Q: What chemical problem does this site pose for a small helical binder?

A: The target is an integrase from Alphaproteobacteria, and the sequence here may be only one of its domains. Its chosen surface mixes several positively charged arginines with a few acids, aromatic rings and a glycine-containing loop. A binder has to answer the charges with opposite ones, cover the rings with nonpolar side chains and fit closely against the loop. Every structure and every verdict on binding below is computed, not measured in a laboratory.

Target sequence: MIEIISDLPVSSLRQRMIDEMNMRRFARKTQIDYIRHVERFAYYLGRPPDTATPEDLRQFQIDQRDAGVGLPTMNSIVSALRFFFTRTLDRPDLSRRLYWTCNGCIIASLQSSVRLR

Starting binder, a 63-residue minibinder: ERRSKDEAFDRIIMARRASLPPSRREKFRRAIIRAGQRLEKIPDPDDDSLRRIERLLDRKLAQ

On the target, the helices supply Arg14, Arg36, Arg40, Glu39, Asp63, Asp66, Tyr43, Tyr44 and Phe60, among others, while Gly46, Arg47, Gly68 and Val69 lie in loops. The first baseline is the starting binder.

Variant 1: I32F + Q37V

Q: Both positions lie in the binder's helix 2. Ile32 becomes a larger aromatic residue, and polar Gln37 becomes nonpolar valine. What follows from more hydrophobic surface?

A: The pair is predicted to be harmful, so the starting binder remains the baseline. Neither the old nor the new model places the binder reliably on the target, so no contacts can be compared. The result cannot be divided between the two substitutions.

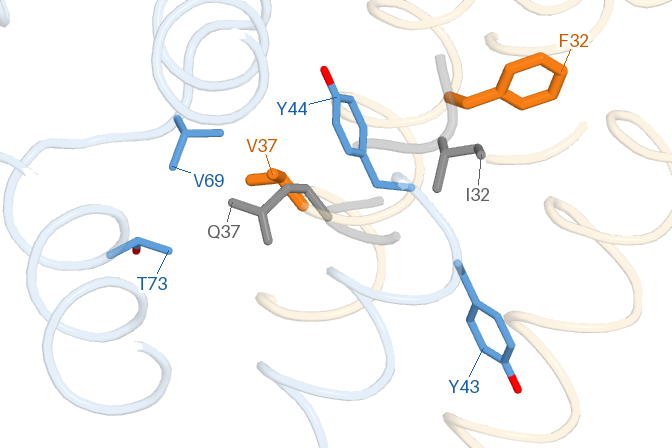
I32F and Q37V near target Tyr43, Tyr44, Val69 and Thr73, with old side chains gray, new ones orange and target residues blue. These views use one predicted model apiece and draw its polar contacts as dashes; the text counts only contacts that most of the models share.

Variant 2: F9M + R17L

Q: In helix 1, Phe9 gives up its ring for a flexible methionine, and Arg17 gives up its positive charge for leucine. Can the binder spare both?

A: It scores below the baseline, which is unchanged. The docked position is again too uncertain to read contacts before or after, and either substitution, or both, could be responsible.

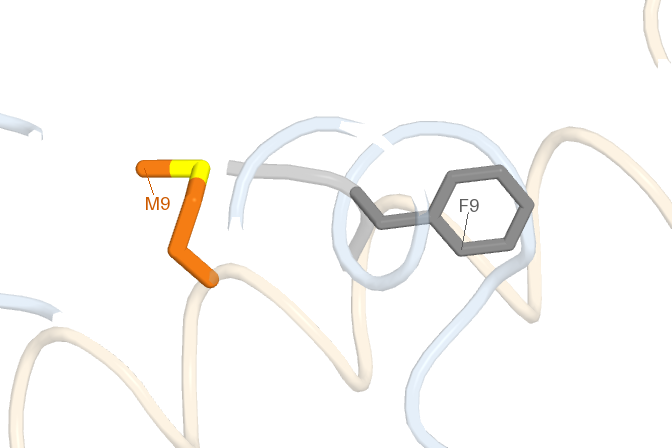
F9M with the old binder laid onto the new pose; no target residue is close enough to be drawn.

Variant 3: F9E + R34L

Q: Phe9 in helix 1 becomes a negatively charged glutamate, while Arg34 in helix 2 becomes a neutral leucine. Does an added acid suit a site rich in arginine?

A: Predicted to be harmful, this variant is set aside. Without a dependable pose for either design, the contacts don't explain the loss, and the two substitutions cannot be separated.

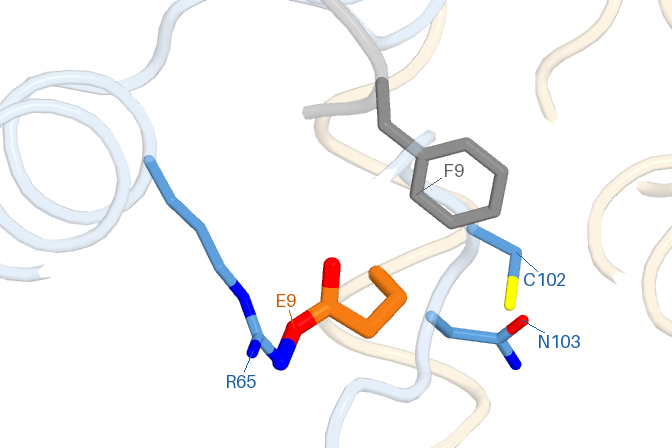
F9E with the old binder laid onto the new pose, near target Arg65, Cys102 and Asn103.

Variant 4: I32V

Q: Ile32 in helix 2 is trimmed to valine, which is similar in character but slightly smaller. Is so mild a substitution noticed?

A: Yes: it scores below the baseline, and the starting binder stays in place. This is a single substitution, so the loss belongs to position 32. Losing a little nonpolar bulk may matter here, though neither model gives contacts firm enough to show how.

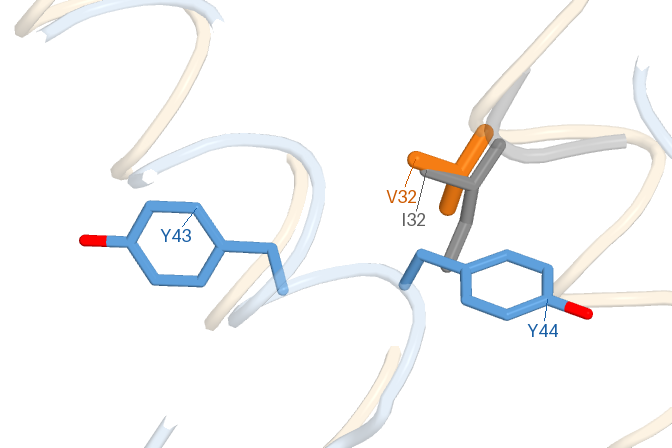
I32V near target Tyr43 and Tyr44.

Variant 5: R2A + R30Y

Q: Two arginines go at once: Arg2 in helix 1 becomes small alanine, and Arg30 in helix 2 becomes aromatic tyrosine. How much do these charges count?

A: The pair is predicted to be harmless, roughly level with the baseline, and is not carried forward. Together the substitutions are tolerated, but with no reliable placement in either model, nothing shows whether they are neutral individually or offset each other.

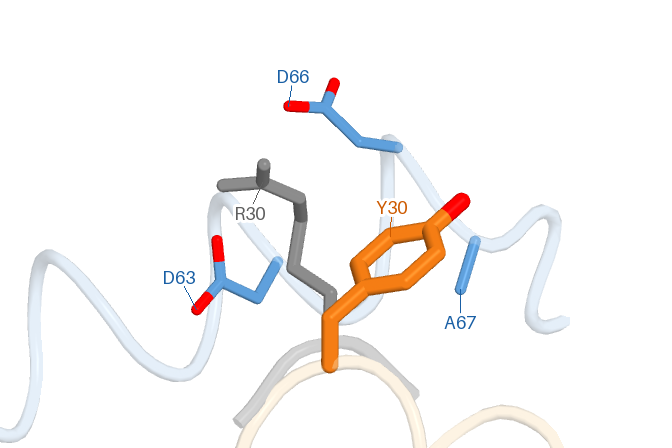
R30Y near target Asp63, Asp66 and Ala67.

Variant 6: R17L + I33R

Q: Arg17 in helix 1 becomes nonpolar leucine, and Ile33 in helix 2 becomes charged arginine. Can a charge move from one helix to the other?

A: The exchange scores below the baseline, so the starting binder is kept. The position on the target is unsettled in both models, and the harm cannot be assigned to one substitution.

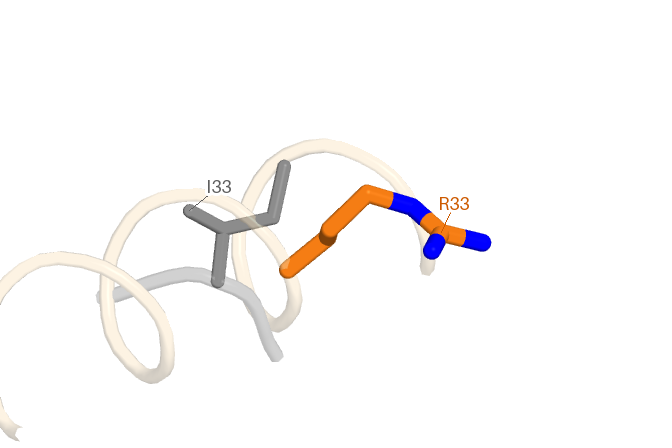
I33R with the old binder laid onto the new pose; no target residue is close enough to be drawn.

Variant 7: E7D + E40L

Q: Glu7 in helix 1 is shortened to aspartate, keeping its charge. Glu40 in helix 2 becomes leucine, losing its own. What does the binder make of this?

A: It is predicted to be harmful, and the baseline does not move. No trustworthy contacts exist on either side of the comparison. Loss of an acid at position 40 is a possible cause, but E7D came with it.

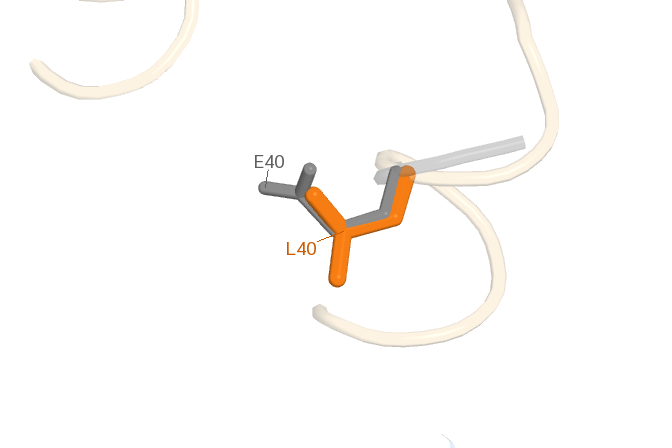
E40L with the old binder laid onto the new pose; no target residue is close enough to be drawn.

Variant 8: F9M + E40F

Q: Phe9 in helix 1 becomes methionine, and Glu40 in helix 2 becomes phenylalanine, so one ring leaves and another arrives elsewhere. Is that a fair trade?

A: Not by this prediction: the variant scores below the baseline and is dropped. The models offer no dependable interface to inspect, and the shares of the two substitutions remain unknown.

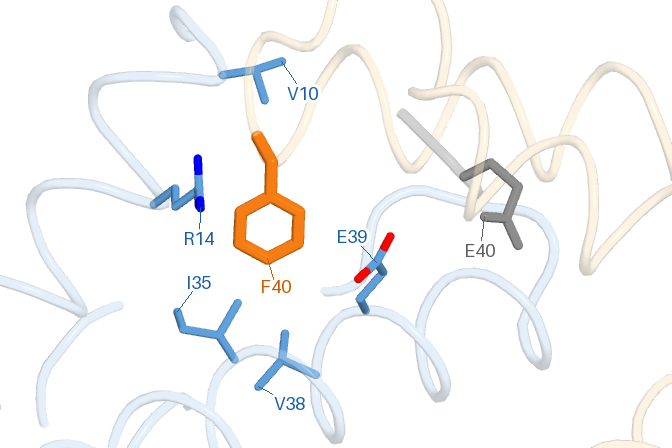
E40F with the old binder laid onto the new pose, near target Val10, Arg14, Ile35, Val38 and Glu39.

Variant 9: I33V

Q: Ile33 in helix 2 becomes valine, still nonpolar but a little smaller. Does the lost bulk count?

A: I33V is predicted to be harmful, and the starting binder continues as the baseline. The substitution stands alone, so position 33 appears sensitive to size. That is an inference, since neither pose is firm enough to supply contacts.

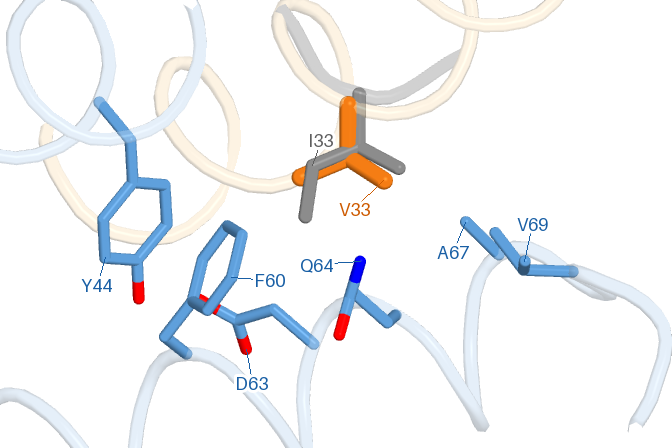
I33V near target Tyr44, Phe60, Asp63, Gln64, Ala67 and Val69.

Variant 10: R30K

Q: Arg30 in helix 2 becomes lysine, which keeps the positive charge on a different head group. Does the kind of base matter?

A: The substitution looks harmless, scoring about level with the baseline, and is not carried forward. In the new model Lys30 lies against target Asp63, an acid that suits its charge. The starting model gives no reliable contact for Arg30, so this cannot be called a gain.

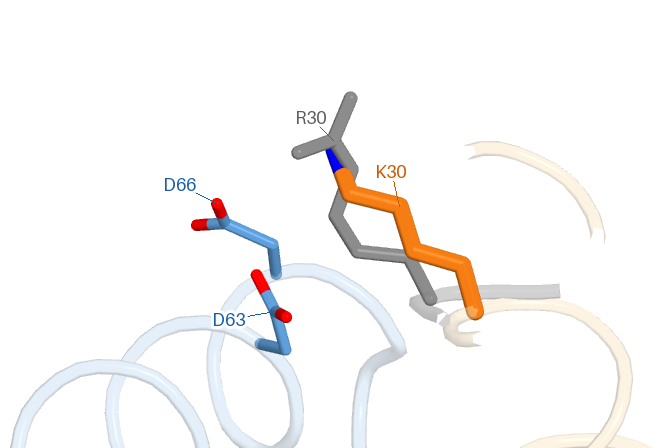
R30K near target Asp63 and Asp66.

Variant 11: F9Y

Q: Phe9 in helix 1 becomes tyrosine, keeping the ring and adding a hydroxyl. Is an aromatic ring all this position needs?

A: Apparently not, as F9Y scores below the baseline, which stays the same. The added polar group may be poorly accommodated, but with both placements uncertain, the contacts cannot confirm it.

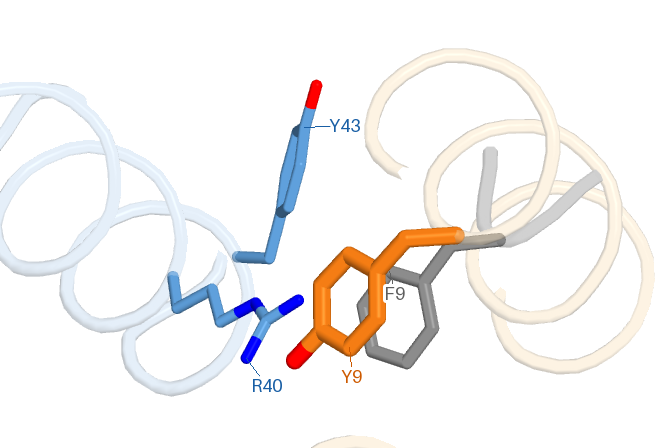
F9Y near target Arg40 and Tyr43.

Variant 12: R17P

Q: Arg17 in helix 1 becomes proline, a residue that loses the charge and fits poorly inside a helix. What happens?

A: This variant is predicted to be harmful, and the starting binder is retained. Disruption of the helix is a likely reason, although loss of the arginine could also contribute. Neither model shows a dependable contact here.

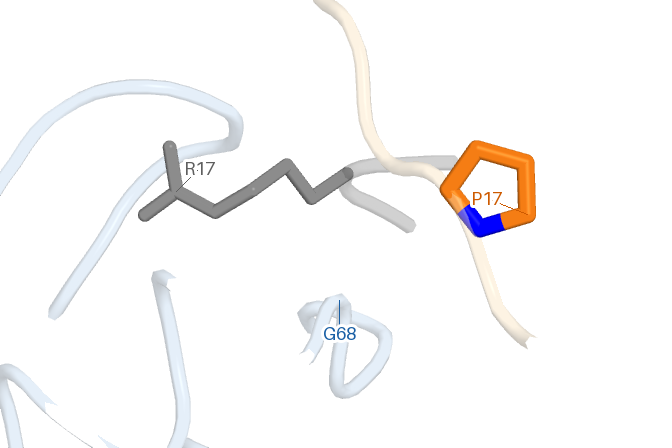
R17P with the old binder laid onto the new pose, near target Gly68.

Variant 13: E40D

Q: Glu40 in helix 2 becomes aspartate: the same negative charge on a shorter side chain. Can that small difference register?

A: It is predicted to be very helpful, scoring far above the baseline, and E40D is carried forward. The starting model had no reliable placement, whereas this one shows binder Asp40 in a salt bridge with target Arg40. The shorter acid probably fits this arginine better.

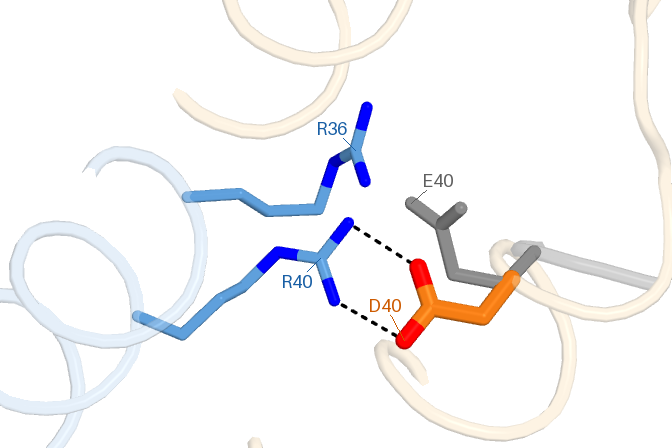
E40D near target Arg36 and Arg40.

Variant 14: D10N + Q37N

Q: The baseline now contains Asp40. Asp10 in helix 1 becomes neutral asparagine, and Gln37 in helix 2 becomes the shorter asparagine. What do a lost charge and a shorter amide do?

A: Together they score far above the baseline, and both are kept. Position 10 rests on target Tyr43 before and after, and position 37 on target Val69. Elsewhere, binder Asp6 moves from an unfavorable approach to target Glu39 to packing on Arg36, and binder Arg17 now packs on Gly46. Easing negative charge near Glu39 may help, but the pair does not reveal which substitution matters.

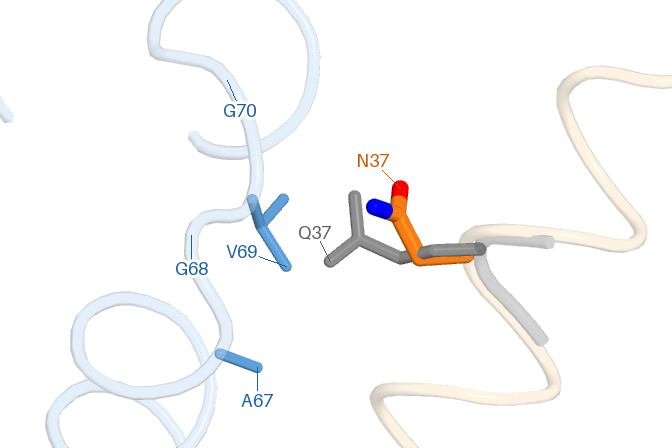
Q37N near target Ala67, Gly68, Val69 and Gly70.

Variant 15: F9Q

Q: Phe9 in helix 1 becomes glutamine, exchanging a nonpolar ring for a polar amide. Can the amide stand in?

A: F9Q is predicted to be severely harmful, far below the baseline, which is kept. Phe9 had packed on target Arg40; with Gln9 the model no longer finds a dependable placement. Loss of the nonpolar ring is the probable reason.

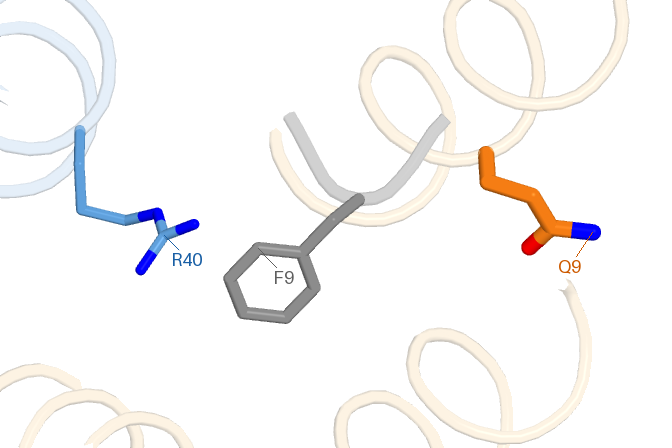
F9Q laid onto the earlier design's pose, near target Arg40.

Variant 16: R25Y

Q: Arg25, at helix 2, becomes tyrosine, replacing a positive charge with an aromatic ring. Does the site respond?

A: The substitution is predicted to be helpful, a plain gain, and is carried forward. Yet neither Arg25 nor Tyr25 holds a steady contact with the target, so the contacts leave the improvement unexplained.

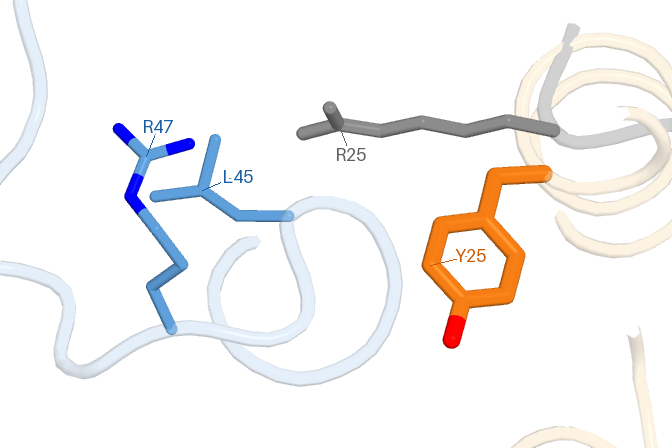
R25Y near target Leu45 and Arg47.

Variant 17: I32A

Q: With Tyr25 in the baseline, Ile32 in helix 2 is cut back to alanine. How much can one side chain's bulk be worth?

A: A great deal, it seems: I32A scores far below the baseline and is rejected. Ile32 made only light contact with target Arg40, Tyr43 and Tyr44, and Ala32 makes none that lasts. Binder Ile13 also loses Tyr43, Arg17 loses Gly46, and the Arg29 side chain loses its hydrogen bond to the backbone of Leu45. The missing nonpolar bulk probably loosens the wider fit.

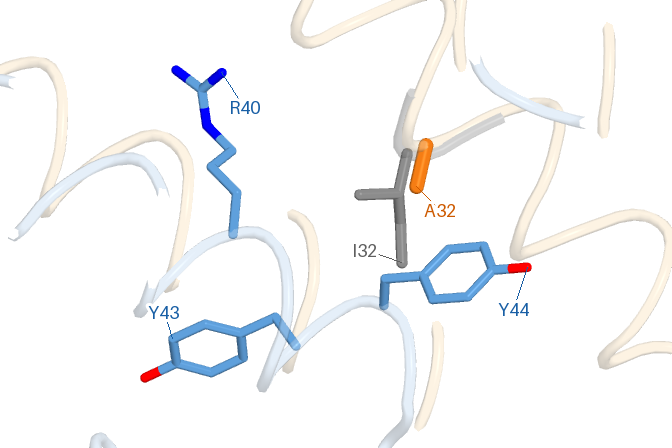
I32A near target Arg40, Tyr43 and Tyr44.

Variant 18: D6N

Q: Asp6 in helix 1 becomes asparagine, similar in size but uncharged. Is hydrogen bonding enough here?

A: The prediction is strongly harmful, far below the baseline, so Asp6 stays. It had packed on target Arg36 and formed a salt bridge with it. Asn6 keeps the packing and gains a hydrogen bond to Arg40, but the salt bridge is gone. Binder Arg3 and Asn10 also lose their polar links to Glu39, while Met14 gains packing on Ile4. Losing the negative charge beside arginines likely outweighs the gains.

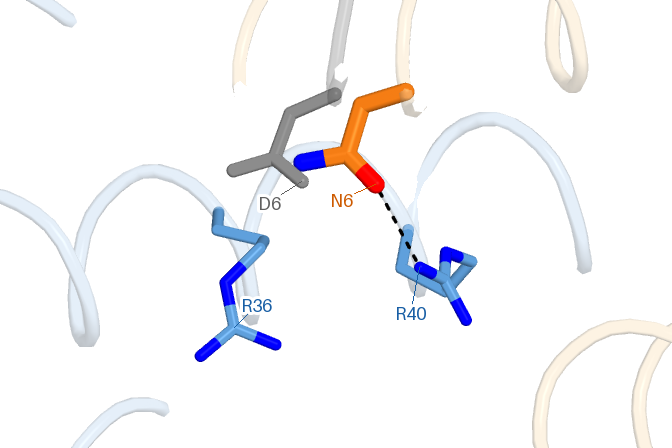
D6N near target Arg36 and Arg40.

The best design overall is the baseline from variant 16, carrying E40D, D10N, Q37N and R25Y: ERRSKDEAFNRIIMARRASLPPSRYEKFRRAIIRAGNRLDKIPDPDDDSLRRIERLLDRKLAQ

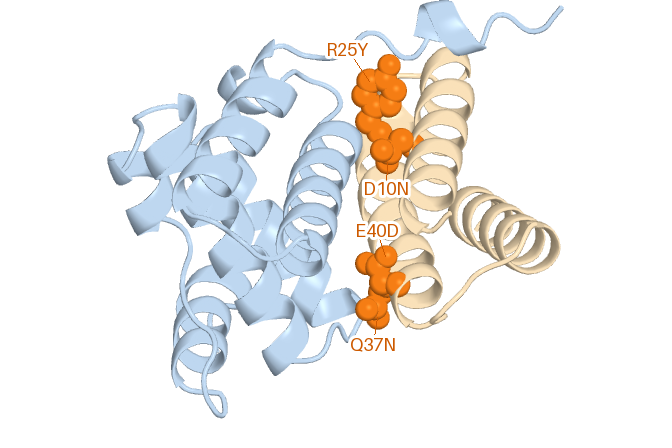
The whole final complex, with the target pale blue, the binder pale orange and side chains that differ from the start shown as orange spheres.

Q: What does this target want from a binder?

A: The predictions favor acids facing the target's arginines. Binder position 40 wants aspartate, which bridges Arg36 and Arg40 in the final model; glutamate scores lower, and leucine and phenylalanine fare poorly in mixed variants. Position 6 also wants aspartate, because neutral asparagine loses the bridge to Arg36.

Position 9 favors phenylalanine against Arg40. Tyrosine and glutamine each score lower alone, and methionine and glutamate do so in combinations. Positions 32 and 33 favor isoleucine: trimming either is predicted to hurt, and Ile33 covers Tyr44 and Phe60 in the final model.

Asparagine at positions 10 and 37 is favored as a pair, with no separate credit. Arginine at 17 is worth keeping beside Gly46, since proline fails there and leucine does no better in combinations. Position 30 tolerates lysine, and tyrosine when paired with R2A. Tyrosine at 25 is favored for reasons the contacts do not show.

What to avoid, then, is neutralizing the acids that face arginines, shaving the nonpolar residues of helix 2, or putting polar groups in place of Phe9.